# Side-chain replacements in a minibinder for a DUF433 domain-containing protein

The site on this DUF433 domain-containing protein mixes basic loops, acidic side chains and exposed aromatic rings. A partner for such a surface must cover the nonpolar groups while compensating the polar ones for the water they lose. The partner examined here was a helical minibinder of 88 residues.

Target sequence: MSEDLLSRITIEPGKRGGKPCVRGIRITVADVLGWLAAGESPDSILSYHPDLEPDDILACLAYGAREVDHPPVVIAA

Starting binder: PLEEFYRFMGDEPIFLHHMNKHLREMSSDPRERREVMREIRRLLDEADDDEEAARVMRRLGRLFIRLLEEGASAEEIIRAIREFLRRQ

Computed backbone of the complex, before any changes:
Amino acid sequence: MSEDLLSRITIEPGKRGGKPCVRGIRITVADVLGWLAAGESPDSILSYHPDLEPDDILACLAYGAREVDHPPVVIAA
Amino acid sequence: PLEEFYRFMGDEPIFLHHMNKHLREMSSDPRERREVMREIRRLLDEADDDEEAARVMRRLGRLFIRLLEEGASAEEIIRAIREFLRRQ
């Protein structure tokens, strides 16, 4: 796991509800992963969000991989 | 398409994502489009909290939707957005 990439992810109380964001920008990890899941390419995301850098997308992926790499929290229905 | 913009009102990254995409499809100048998107991001990042950012985004979103309804060109929309930003 690249610790350099993960350092790009910031958590600030009061910014986007405390969700993980990219380098203090008001773009969350969830936003980036959601765009990728919707079929947007990394190049397309970067073109629509000029403040993002290529490593930011990798950082969001690394963050997500770390977060799911532990036992799931089961929510009973 | 205008229904989707109303649905994303207040969700600044999603709204801006679709707005930029729509302006590209309207044949906007890529350089001017990138510049205005950066200017919008700066304004939103200057907000004191999430509620202020959402208020700014709603005002911008209403302007954008109104211009689309009026049949404005991509160039007219970018110009109007820049004027909006200058007054903030």

All structures and outcomes were computed, and no binding was measured. Each variant was made from the best design so far, and its replacements were carried forward only where stated.

## E12S

Binder E12, in helix 2, lay against target R26 and formed a salt bridge with it. With E12S, the predicted affinity for the target fell. The variant could not be placed reliably on the site, probably because a short, neutral serine cannot maintain the ion pair.

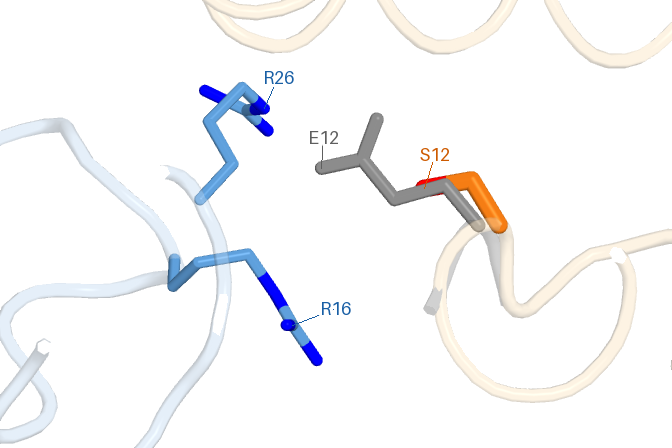
E12S laid onto the earlier design's pose, with the old side chain in gray, the new one in orange and target R16 and R26 in blue. The close-ups each come from a single predicted structure, whose polar contacts are dashed; the description keeps to bonds found in a majority of the models.

## D50S

In helix 4, binder D50 touched target K15 and R16, hydrogen-bonded to the backbone of R16 and G17, and paired with R26. Versus the best design so far, D50S was predicted to bind worse. Its position on the target was uncertain, suggesting that one hydroxyl could not do the several jobs of the carboxylate.

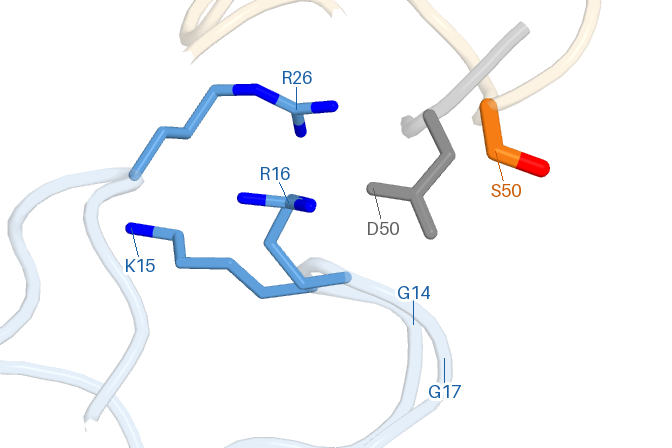
D50S with target K15, R16, G17 and R26.

## H17M

Binder H17, in helix 2, sat among target W35, E40, Y48 and H49, hydrogen-bonding to E40 and H49. In comparison to the best design so far, the binder carrying H17M showed a loss of predicted affinity. No dependable arrangement emerged. Methionine offers bulk but lacks the polar ring nitrogens, which may explain the loss.

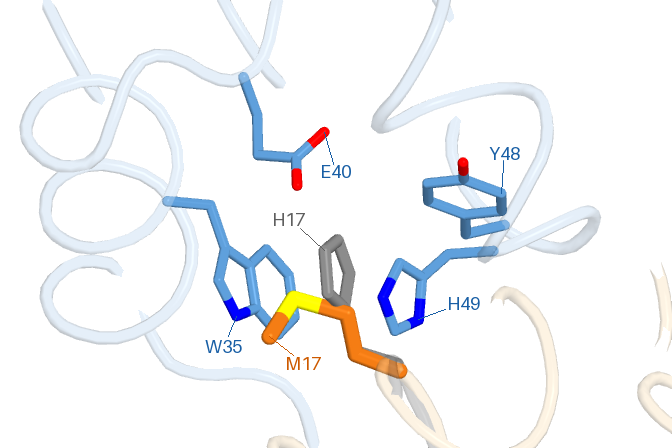
H17M laid onto the earlier design's pose, with target W35, E40, Y48 and H49.

## H17Q

The same histidine, with its two hydrogen bonds, was next replaced by glutamine. With H17Q, the modelled affinity stayed about where it was. Q17 retained contact with target W35, Y48 and H49 and the bond to H49, but lost E40. Taken with H17M, this suggested that a polar partner for H49 mattered more than one for E40.

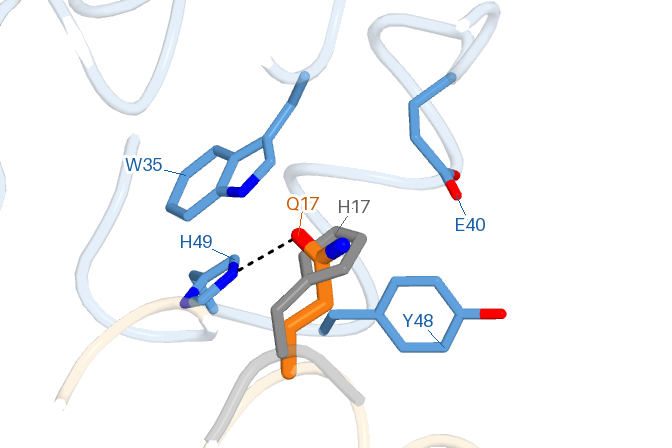
H17Q among target W35, E40, Y48 and H49.

## D45E

Binder D45, in helix 3, lay near the like charge of target D51. Versus the best design so far, D45E was predicted to bind better. E45 rested against target I25 and R26 and hydrogen-bonded to the R26 backbone, plausibly because the extra methylene brought that loop within reach. D45E was carried forward.

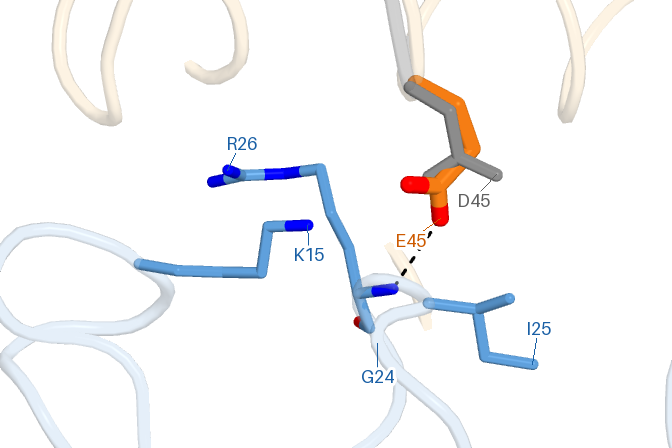
D45E beside target K15, G24, I25 and R26.

## R41Q

One turn earlier in helix 3, binder R41 leaned on target I27 and D51. In comparison to the best design so far, the binder carrying R41Q showed a gain in predicted affinity. Q41 touched and hydrogen-bonded to target D51, so a compact amide may have fitted better than a long arginine. Binder E45 now lay near that same acid, and binder E12 stopped packing against target R26 while keeping its salt bridge. R41Q was retained alongside D45E.

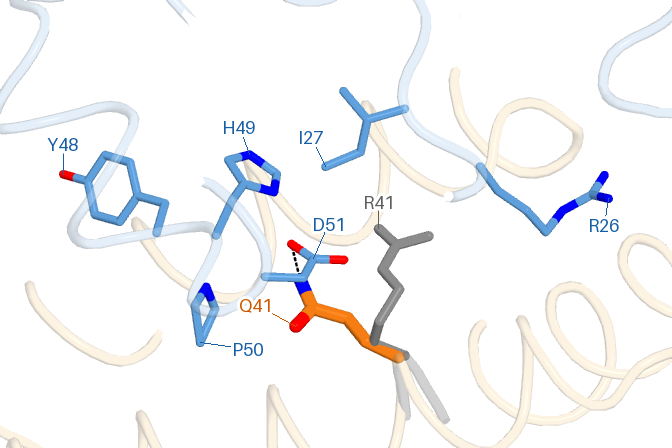
R41Q with target I27, P50 and D51.

## D50Y

Binder D50, still holding the backbone of target R16 and G17 and the charge of R26, was replaced by tyrosine. With D50Y, the computed affinity fell sharply. The complex had no well-defined geometry. As with serine, removal of the carboxylate was the likely cause, perhaps compounded by crowding from the ring.

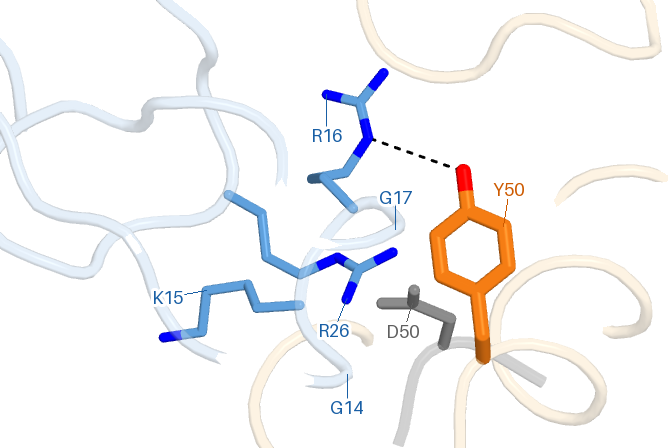
D50Y beside target K15, R16, G17 and R26.

## H17M/E45Y

This variant replaced binder H17, bonded to target E40 and H49, and binder E45, bonded to the target R26 backbone. Versus the best design so far, H17M/E45Y was predicted to bind far worse. No reliable contacts could be assigned. H17M had already been unfavorable alone, but the share of E45Y was not isolated.

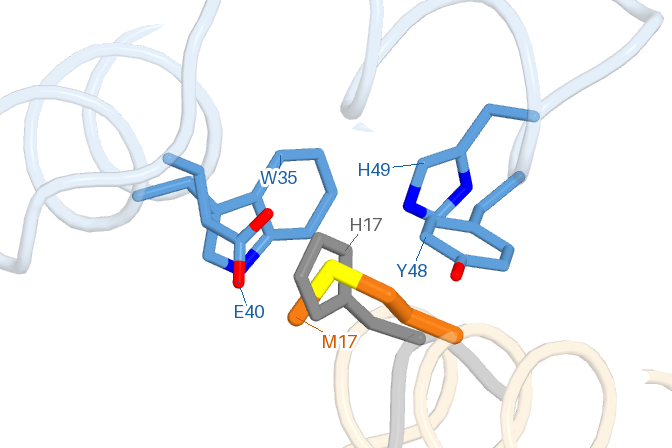
The H17M replacement of the pair, with target W35, E40, Y48 and H49.

## K21Y/A53W

Binder K21, in helix 2, paired with target E40 and touched Y48, while binder A53, in helix 4, sat against target R26. In comparison to the best design so far, the binder carrying K21Y/A53W showed a large loss of predicted affinity. Its placement was unresolved. A lost charge pair, an oversized indole in place of a methyl group, or both could have been responsible.

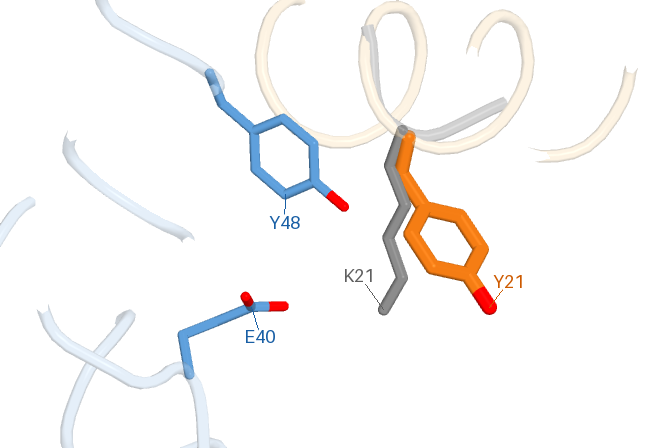
The K21Y replacement of the pair, with target E40 and Y48.

## R24K

Binder R24, in helix 2, hydrogen-bonded to target Y48. With R24K, the predicted affinity remained essentially unchanged. The lysine only grazed Y48, which implied that this hydrogen bond contributed little.

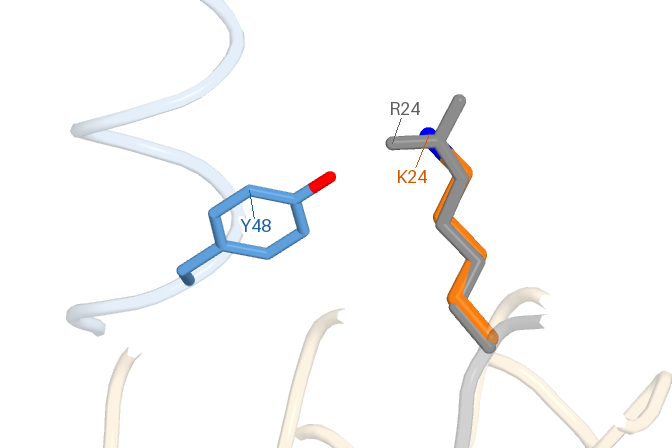
R24K beside target Y48.

## E12W

Binder E12 still formed its salt bridge with target R26. Versus the best design so far, E12W was predicted to bind far worse, and no trustworthy binding mode was found. Since both a small and a large neutral residue had fared poorly here, the negative charge was probably the important feature.

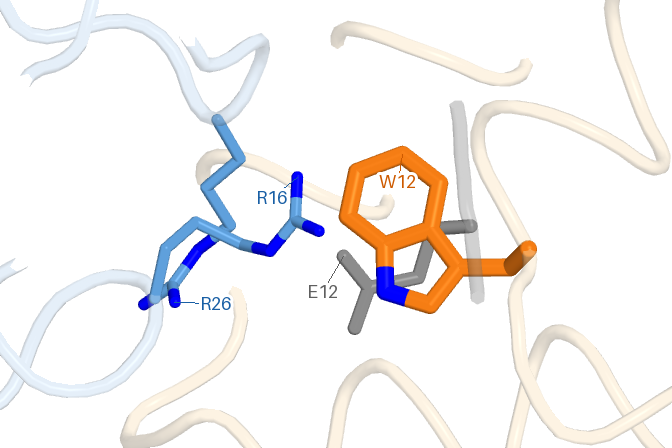
E12W with target R16 and R26.

## I14Q

Binder I14, in helix 2, made only marginal contact with target D31 and W35. In comparison to the best design so far, the binder carrying I14Q showed no appreciable change in predicted affinity. Q14 hydrogen-bonded to both residues and lay against W35. The new bonds may only have repaid the cost of removing water from the amide.

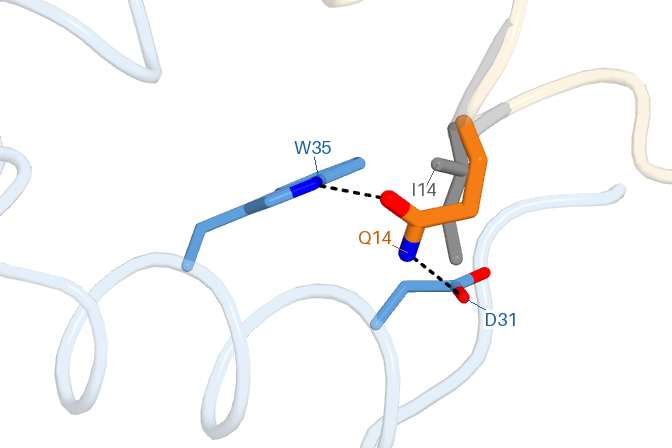
I14Q beside target D31 and W35.

## N20F/R82E

Binder N20, in helix 2, touched target Y48 and bonded to its backbone, whereas binder R82, in helix 5, had no persistent target contact. With N20F/R82E, the modelled affinity fell. F20 still touched Y48 without the hydrogen bond, and E82 remained unengaged. New bonds from binder R34 to the backbone of target L46 and S47 evidently did not compensate. Loss of the asparagine's bond was a plausible cause, although the charge reversal could not be excluded.

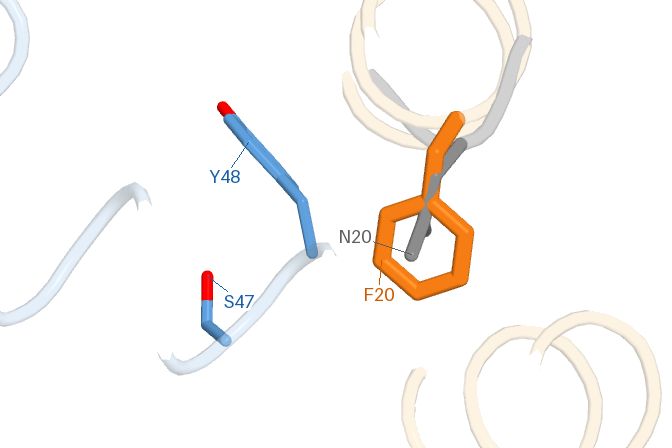
The N20F replacement of the pair, with target S47 and Y48.

## P13N

Near the start of helix 2, binder P13 nestled among target R16, I27, D31 and W35. Versus the best design so far, P13N was predicted to bind far worse. N13 bonded to target D31 and the R26 backbone and still touched W35, but left R16 and I27. Binder E12 gained contact with target R16, while binder A53 lost target R26. The rigid, nonpolar ring apparently suited this spot better than added hydrogen bonds did.

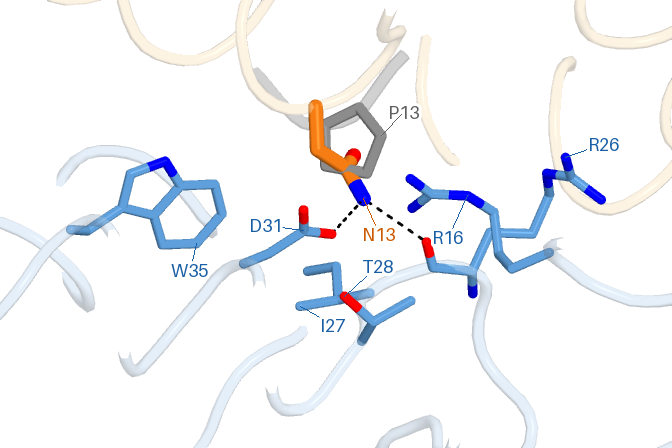
P13N among target R16, R26, I27, D31 and W35.

## D11Q/M37L

Binder D11, in a loop, paired with target R16 near the like charge of D31, and binder M37, in helix 3, rested on target P50. In comparison to the best design so far, the binder carrying D11Q/M37L showed a large loss of computed affinity. L37 kept the proline contact, but Q11 had no lasting partner. Binder N20 lost its bond to the target Y48 backbone, while binder D50 regained packing against target R16. The broken salt bridge seemed the likelier cause, though neither replacement was tested alone.

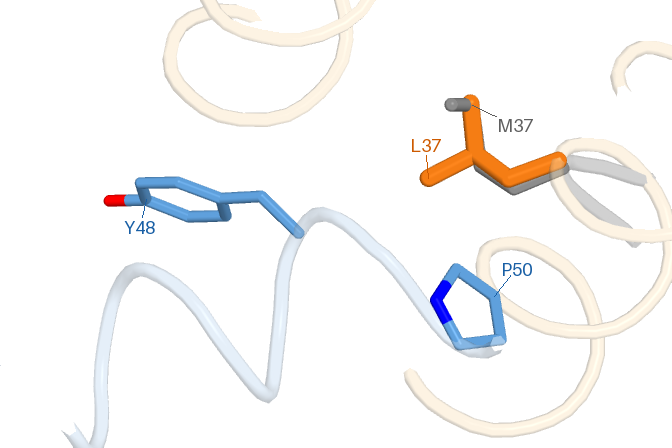
The M37L replacement of the pair, with target Y48 and P50.

## K21F

Binder K21, which spanned target E40 and Y48, was now replaced on its own. With K21F, the predicted affinity fell steeply. F21 stayed against Y48 but lost the salt bridge, and binder H17 gained contact with target I45. Consistent with the earlier K21Y pair, a flexible cation seemed to suit this acidic edge better than an aromatic ring.

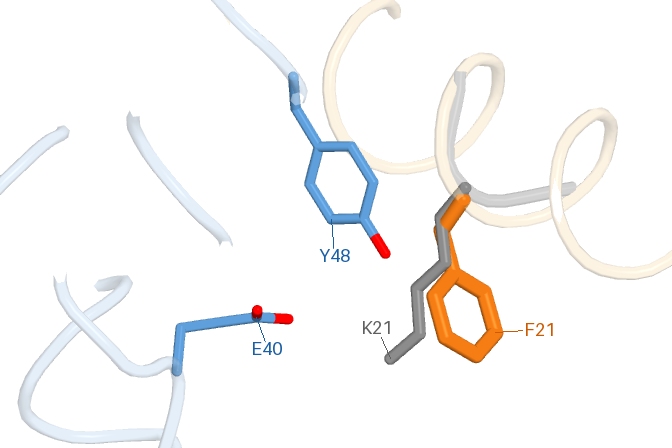
K21F with target E40 and Y48.

## I14Q/E45D

Binder I14 only brushed target D31 and W35, while binder E45 lay against target I25 and R26 and bonded to the R26 backbone. Versus the best design so far, I14Q/E45D was predicted to bind better, and both replacements were kept. Q14 touched and hydrogen-bonded to target W35. D45 preserved the I25 contact and the backbone bond, both of which it had lacked in the starting design. Binder Q41 shifted from target D51 to I27, and binder R42 formed a salt bridge with target D51. Because I14Q alone had been neutral and E45D reversed an earlier gain, the benefit probably depended on the combination of residues.

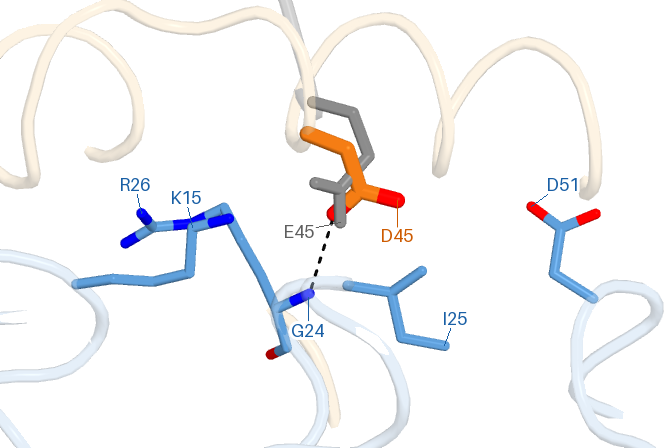
The E45D replacement of the pair, with target I25, R26 and D51.

## M26R/D49S

Binder M26, in helix 2, had no sustained target contact, and binder D49, in a loop, scarcely reached target R26. In comparison to the best design so far, the binder carrying M26R/D49S showed a large loss of predicted affinity. Contacts at both positions were unchanged and did not explain the result. Elsewhere, binder Q14 gained a bond to target D31, while binder R24 lost its bond to target Y48, and binder Q41 and R42 lost their interactions with target I27 and D51, respectively.

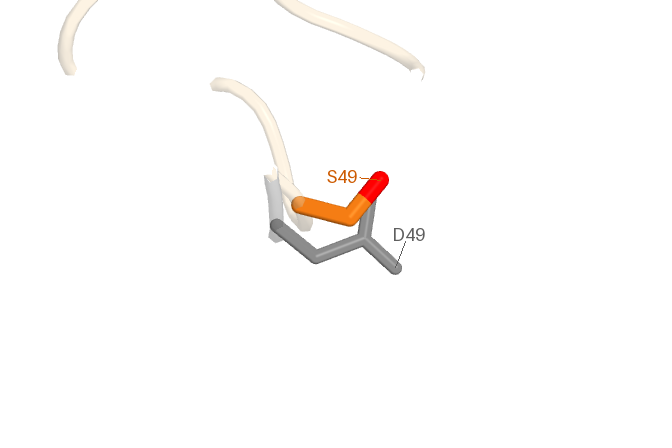
The D49S replacement of the pair, with no target residue close enough to be drawn.

## The final design, I14Q/R41Q

The best design overall came from the I14Q/E45D variant and was predicted to bind far better than the starting binder. Because position 45 had returned to aspartate, it differed from the start only by I14Q/R41Q.

Final binder: PLEEFYRFMGDEPQFLHHMNKHLREMSSDPRERREVMREIQRLLDEADDDEEAARVMRRLGRLFIRLLEEGASAEEIIRAIREFLRRQ

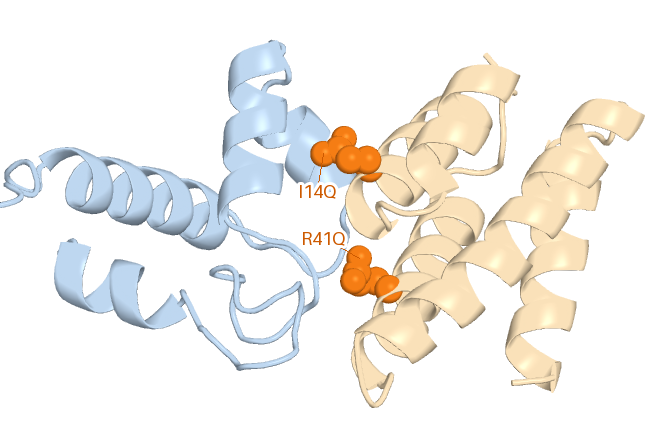
The final complex, with the target in pale blue, the binder in pale orange and the I14Q/R41Q side chains as orange spheres.

The predictions favored a binder that met the target's basic loops with carboxylates: E12 and D50 for target R26, and probably D11 for target R16. Along binder helix 2, they favored proline at 13 against target I27 and W35, histidine or glutamine at 17 to bond with target H49, and, less certainly, asparagine at 20. Lysine was preferred at 21, beside target Y48, although its salt bridge to target E40 was absent from the final complex. Position 24 accepted arginine or lysine.

The predicted gains came with glutamine at binder position 41 and an acid at 45 that reached the target R26 backbone, best of all as aspartate combined with glutamine at 14. The predictions disfavored neutral residues at 12 and 50, aromatic rings in place of charged interface residues, and the exchange of the proline's close fit for extra hydrogen bonds.